# Shaping a minibinder against a Streptosporangiales cyclase/dehydrase

The target is a cyclase/dehydrase from Streptosporangiales, or possibly one domain of it: MADRTTSSITIGAGRSPIMTVIADFASYPEWAGQVKSARVLSADADGRPATVRFALDAGVISDEYTLAYTWHGEDSVDWNIAEAGKMVSGLTGSYRLADEGGGTEVTYELAVDLKVPMIGMIRRKAEKVIIDTALKGLKKRVEAS

The starting design is a 63-residue minibinder with three helices: DEREKLLKALEKLQDDFIKSDRAENSDEFKDLYKDAKEYVKKNKAGVATVKAIVILFMLIYVN

At the site, the binder's third helix lies against a largely hydrophobic surface formed by the target's strand residues Leu56, Tyr65, Leu91 and Val112, together with its helical Ile130. The binder's second helix follows the target helix bearing Lys125, Lys128, Val129 and Asp132.

All structures and binding effects here are computed, not measured. Each trial is compared with the parent sequence, the best design so far, and its changes carry forward only if predicted binding improves.

## The second helix and the C-terminal end

Does E28Q make this a better or a worse binder?

Prediction: Neither; it stays comparable. In the binder's second helix, Glu28 forms a salt bridge with target Lys128 but also sits near the negative charge of target Asp132. Neutral glutamine gives up the bridge and hydrogen-bonds to Asp132. The losses and gains plausibly cancel, and the parent sequence stays as it is.

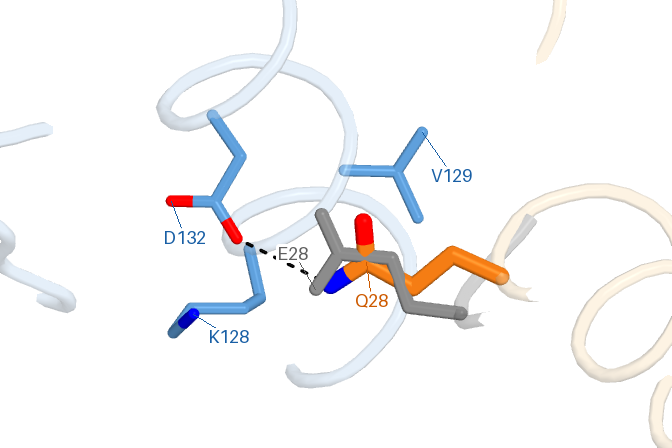
E28Q beside target Lys128, Val129 and Asp132, with the old side chain in gray, the new one in orange and target residues in blue. The close-ups each come from a single predicted structure, whose polar contacts are dashed; a bond that most other predictions lack is treated as absent in the text.

Briefly, what does K51I/L59W do to binding?

Prediction: Impairs it. Both changes lie in the third helix. Binder Ile51 keeps the lysine's contact with target Ile61 and adds Met87. Binder Trp59 reaches target Val88 but loses Leu91 and Ile130, which the leucine touches. The rigid indole may fit this pocket poorly, though either change could be responsible.

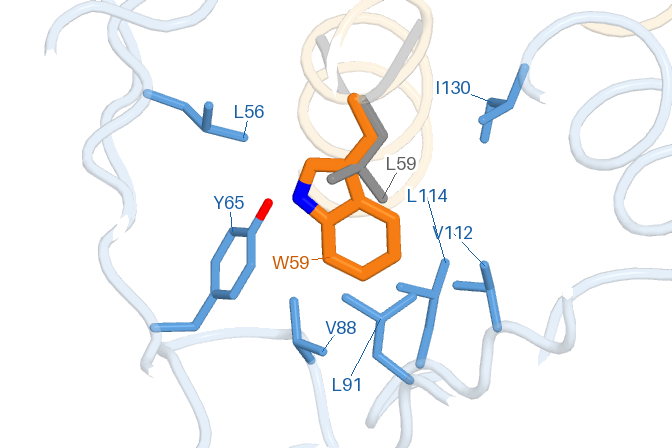
L59W among target Leu56, Tyr65, Val88, Leu91, Val112 and Ile130.

Is D35E/V62K a help, a hindrance, or neither for binding the target?

Prediction: Neither, really. The longer Glu35 on the binder's second helix preserves the salt bridge to target Lys125. Near the binder's end, Lys62 still meets target Val35 but drops the valine's contacts with Phe54 and Leu56, a loss this pair appears to tolerate.

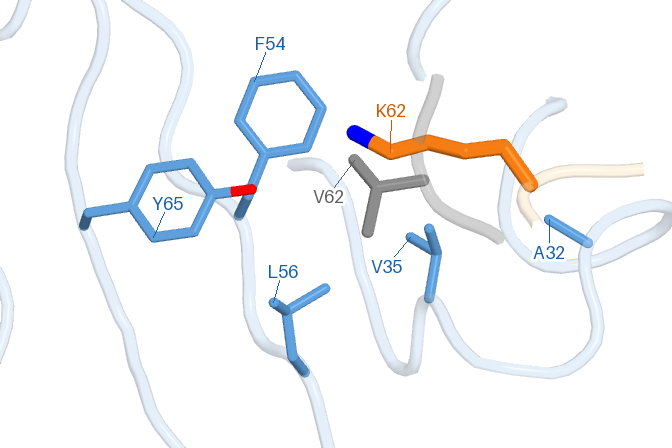
V62K near target Val35, Phe54 and Leu56.

Would N63H leave the binder better or worse?

Prediction: A better binder. The binder's terminal asparagine offers just a hydrogen bond to target Tyr108. Histidine bonds to Tyr108 through its backbone, hydrogen-bonds to target Tyr65, and nestles against that tyrosine, Phe54 and Leu91. A ring with polar nitrogens seems well suited to a pocket mixing greasy surfaces with hydroxyl groups. N63H joins the parent sequence.

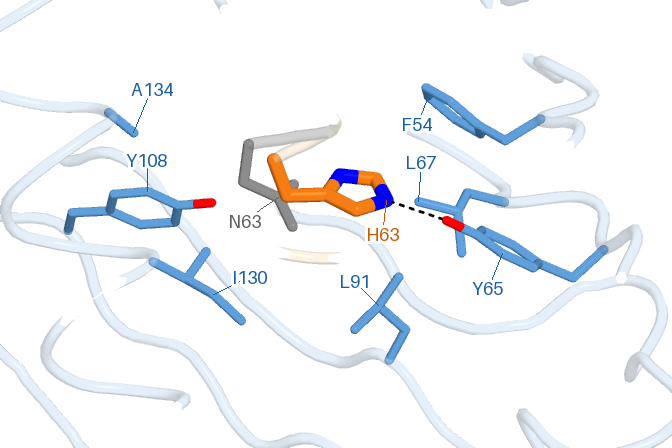
N63H with target Phe54, Tyr65, Leu91 and Tyr108.

In short, how does E28N/Y39L affect binding?

Prediction: Weakens it. Binder Asn28 only grazes target Lys128 and Val129, with no salt bridge. Further along the second helix, Tyr39 rests against target Ile119 and Ile122 and hydrogen-bonds to the Met118 backbone, whereas leucine retains only Ile119. Both replacements are shorter, so lost reach at either position could explain the decline.

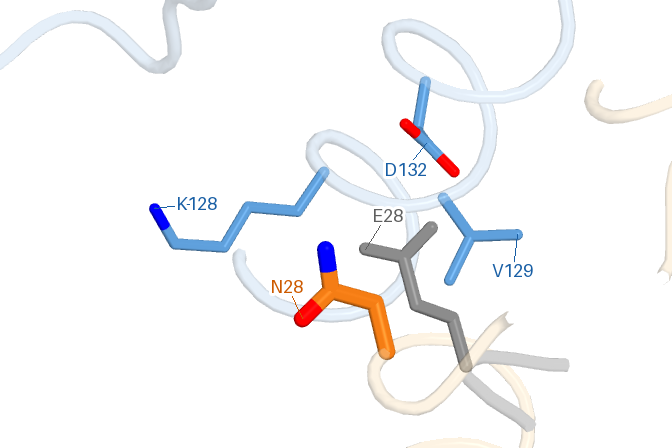
E28N opposite target Lys128, Val129 and Asp132.

What is the verdict on F29G: help, hindrance or neither?

Prediction: A hindrance. Binder Phe29 leans on target Val129, which glycine scarcely reaches. That contact also disappears with E28Q and D35E/V62K at no evident cost, so a likelier cause is that flexible glycine unsettles the second helix or leaves a gap in the binder's own packing.

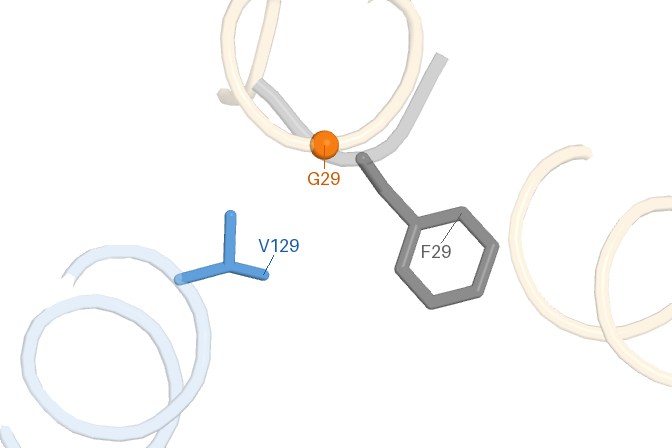
F29G next to target Val129.

## The first and third helices

Does K5I/A9W yield a better or a worse binder?

Prediction: A worse binder. On the first helix, position 5 only brushes target Val60 with either side chain. Binder Trp9 settles against target Ala58 and Val60, where alanine makes little contact, but binder Leu6 loses target Val60 and Ile61. The large ring may displace existing packing, although its effect is not isolated.

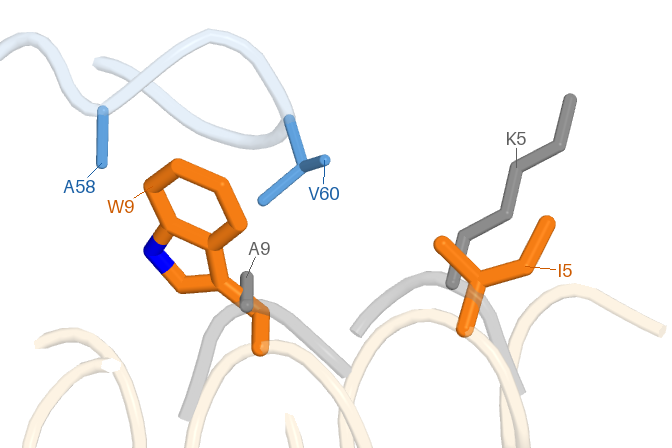
K5I/A9W beside target Ala58 and Val60.

Briefly, what does I55V mean for binding?

Prediction: No real effect. Valine is one carbon smaller, yet from the middle of the third helix it still reaches target Ile61 and Met87. Binder Met58 also picks up target Ile61. A smaller side chain with the same branching seems sufficient, but the parent sequence keeps Ile55.

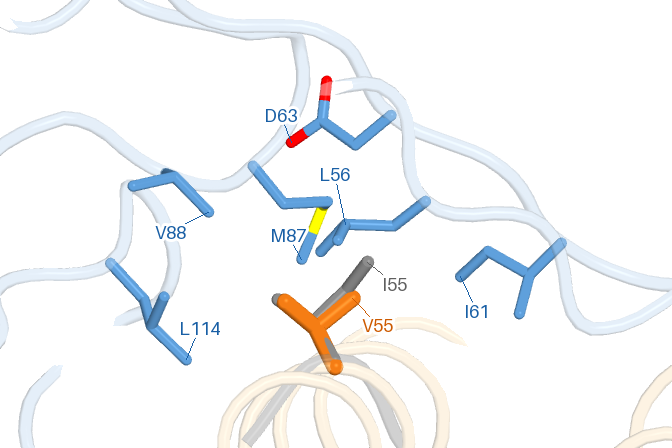
I55V with target Leu56, Ile61 and Met87.

Does F17N help binding, hinder it, or do neither?

Prediction: It hinders. Phe17, on the binder's first helix, lies against target Thr133, while asparagine finds no lasting contact with the target. Replacing a large hydrophobic ring with a small amide may cost both that packing and some support for the binder's fold.

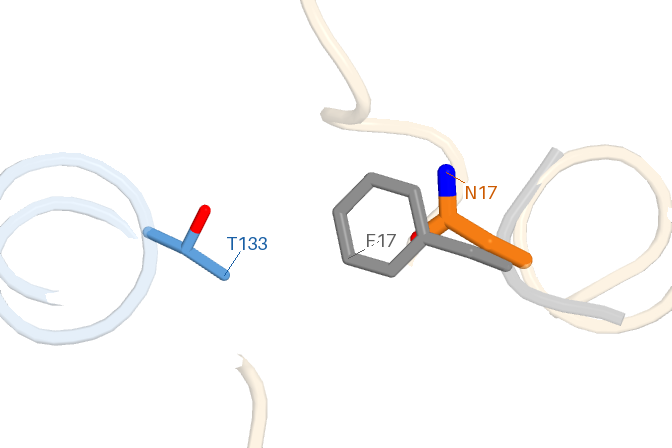
F17N near target Thr133.

Is the binder better or worse with L59F/V62L?

Prediction: Far worse. Binder Phe59 keeps all the leucine's partners and adds target Val88, while binder Leu62 exchanges target Phe54 for Val35. The contacts alone do not explain so large a drop. Enlarging two residues a helical turn apart may crowd the end of the third helix.

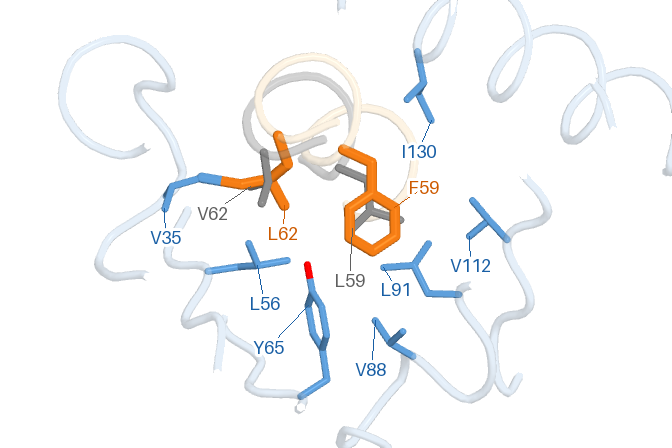
L59F/V62L among target Val35, Leu56, Tyr65, Val88 and Leu91.

## The polar rim and the hydrophobic center

Put simply, how does binding respond to E28Q/A48E?

Prediction: It improves. Binder Gln28 again replaces a like-charge encounter with a hydrogen bond to target Asp132, giving up the Lys128 bridge. Early in the third helix, Glu48 rests on target Val116, which alanine hardly reaches. Binder Asp21 and Asn25 also gain hydrogen bonds to target Lys140 and Thr133, respectively. Since E28Q alone is neutral in the starting design, the gain may come from A48E or the combination. Both enter the parent sequence.

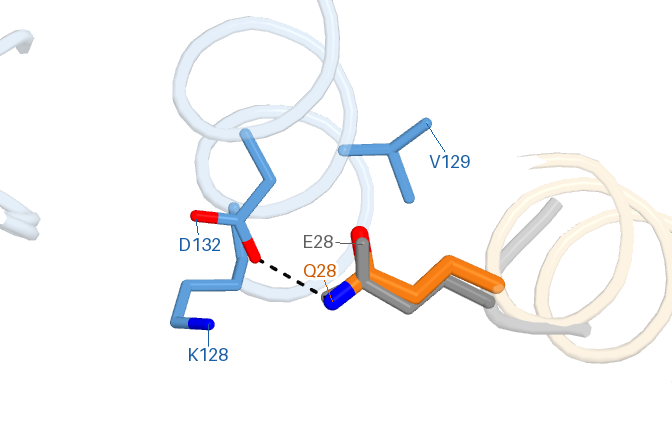
E28Q alongside target Lys128, Val129 and Asp132.

Is Y61T/H63R a help, a hindrance, or neither?

Prediction: A major hindrance. Binder Thr61 keeps the tyrosine's contact with target Gln34, adds a backbone hydrogen bond there and touches Gly33. Binder Arg63, however, merely skims the target, losing histidine's packing and its hydrogen bonds to Tyr65 and Tyr108. Vacating that pocket is the likelier cause, though the changes come together.

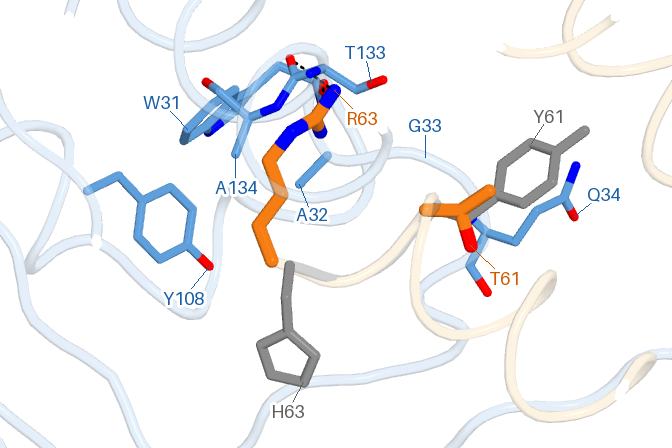
Y61T/H63R near target Trp31, Gly33, Gln34 and Tyr108.

Does Q28V/I55L turn this into a better or a worse binder?

Prediction: A much worse binder. Binder Val28 touches target Val129, but its side chain cannot hydrogen-bond to Asp132. Binder Leu55 keeps target Met87 and gains Val88 while letting go of Leu56 and Ile61. The missing polar bond, the shifted branch point, or both could account for the fall.

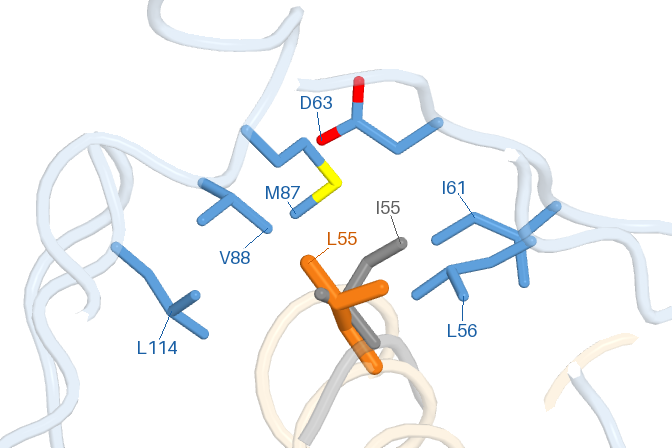
I55L among target Leu56, Ile61, Met87 and Val88.

Briefly, what does E48Q/L59R do to binding?

Prediction: Impairs it severely. Binder Gln48 maintains contact with target Val116. Binder Arg59 forms a salt bridge with target Asp63 and lies against Tyr65 and Val88, but abandons the target's Leu56, Leu91 and Val112. The bridge probably cannot repay the cost of putting a charge in such hydrophobic surroundings, although E48Q may contribute.

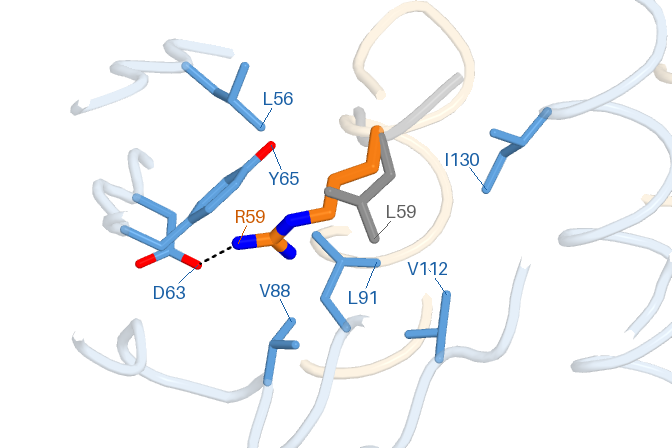
L59R with target Asp63, Tyr65, Val88, Leu91 and Val112.

What is the verdict on I60F for binding the target?

Prediction: A large hindrance. Ile60, on the binder's third helix, sits against target Val129 and Ile130. Phenylalanine keeps both and adds Ala126, but binder Gln28, Leu32 and Ile55 each lose some packing. The ring may act as a wedge that loosens the surrounding interface.

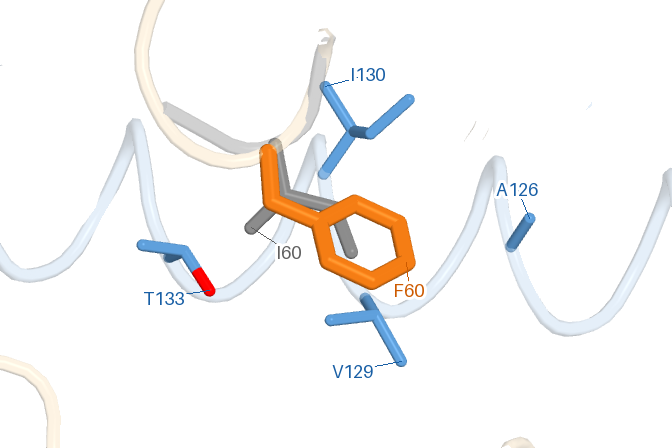
I60F against target Ala126, Val129, Ile130 and Thr133.

Would A52M give a better or a worse binder?

Prediction: A worse binder. Ala52, also on the binder's third helix, touches target Val116, and methionine extends to Met87 and Leu114 as well. Meanwhile, binder Glu48 loses target Val116, and binder Val54 loses target Ile61. A small residue here may let its neighbors sit closer to the target.

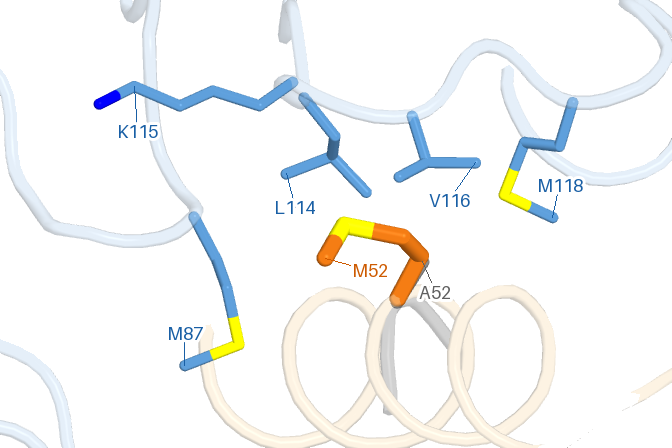
A52M beside target Met87, Leu114 and Val116.

## The binder's first loop and the central pocket

In short, how does N25T/L59M affect binding?

Prediction: Improves it. In the binder's loop, Thr25 keeps the hydrogen bond to target Thr133, still touches Lys136 without bonding to it, and adds contact with Asp132. Binder Met59 trades target Leu56 for Val88 and Ile130 while retaining Tyr65, Leu91 and Val112. A flexible, uncharged chain may follow this pocket better than a ring or an arginine does, but neither change is tested alone. Both pass into the parent sequence.

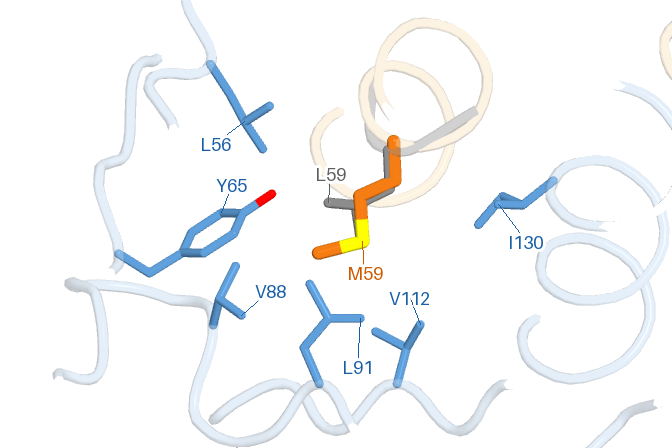
L59M among target Tyr65, Val88, Leu91, Val112 and Ile130.

Is S20K a help, a hindrance, or neither?

Prediction: A hindrance. Neither serine nor lysine at this loop position makes a persistent contact with the target, so the effect is presumably indirect. Nearby, binder Arg22 loses its packing and hydrogen bond with target Ala32, suggesting that the loop shifts.

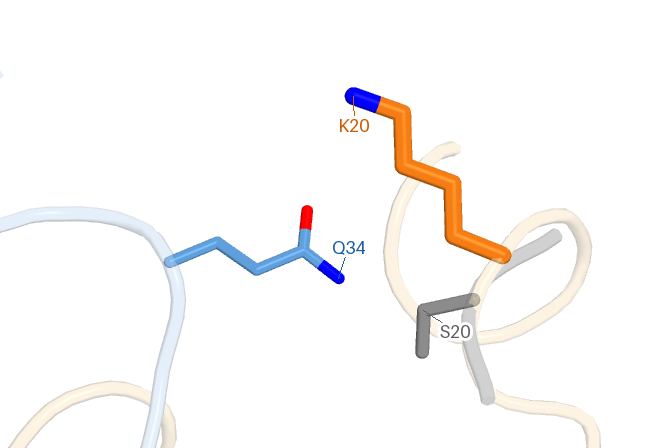
S20K with target Gln34.

## The whole interface

The best design carries N25T/E28Q/A48E/L59M/N63H. It is predicted to bind far better than the starting design, and its interface is modelled with confidence.

Its sequence is: DEREKLLKALEKLQDDFIKSDRAETSDQFKDLYKDAKEYVKKNKAGVETVKAIVILFMMIYVH

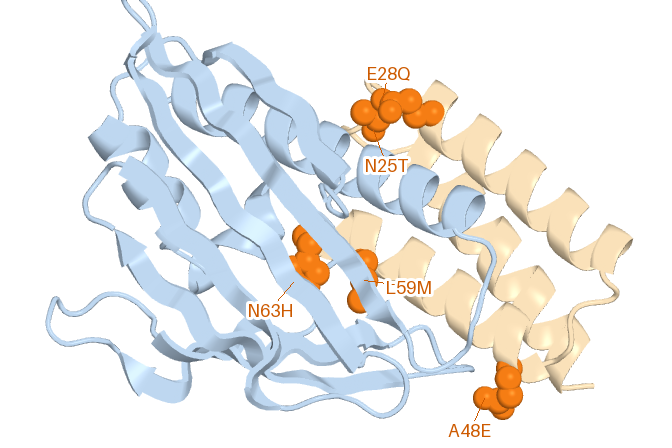
The final complex, with the target in pale blue, the binder in pale orange and the side chains that differ from the start as orange spheres.

The predictions favor a closely fitted hydrophobic third helix. On the binder, that means small Ala52, isoleucine or valine at 55, Leu56 and Met58 alongside them, methionine or leucine at 59, and Ile60 against the target helix. At the binder's tip, His63 combines ring packing with hydrogen bonds to target Tyr65 and Tyr108.

Around that center, the favored binder keeps aromatic Phe17, Phe29 and Tyr39, retains Ser20 in its loop, and reaches target Val116 with Glu48. It offers an acidic residue at 35 to target Lys125, and neutral hydrogen-bonding side chains at 25 and 28 to target Thr133 and Asp132.

The predictions argue against extra bulk at binder positions 52 and 60, glycine at 29, asparagine at 17 and lysine at 20. With less certainty, because the changes come in pairs, they also disfavor aromatic rings or arginine at 59, arginine at 63, leucine at 55 and tryptophan at 9. On this target, a side chain that reaches new partners can still lower predicted binding when its neighbors lose theirs.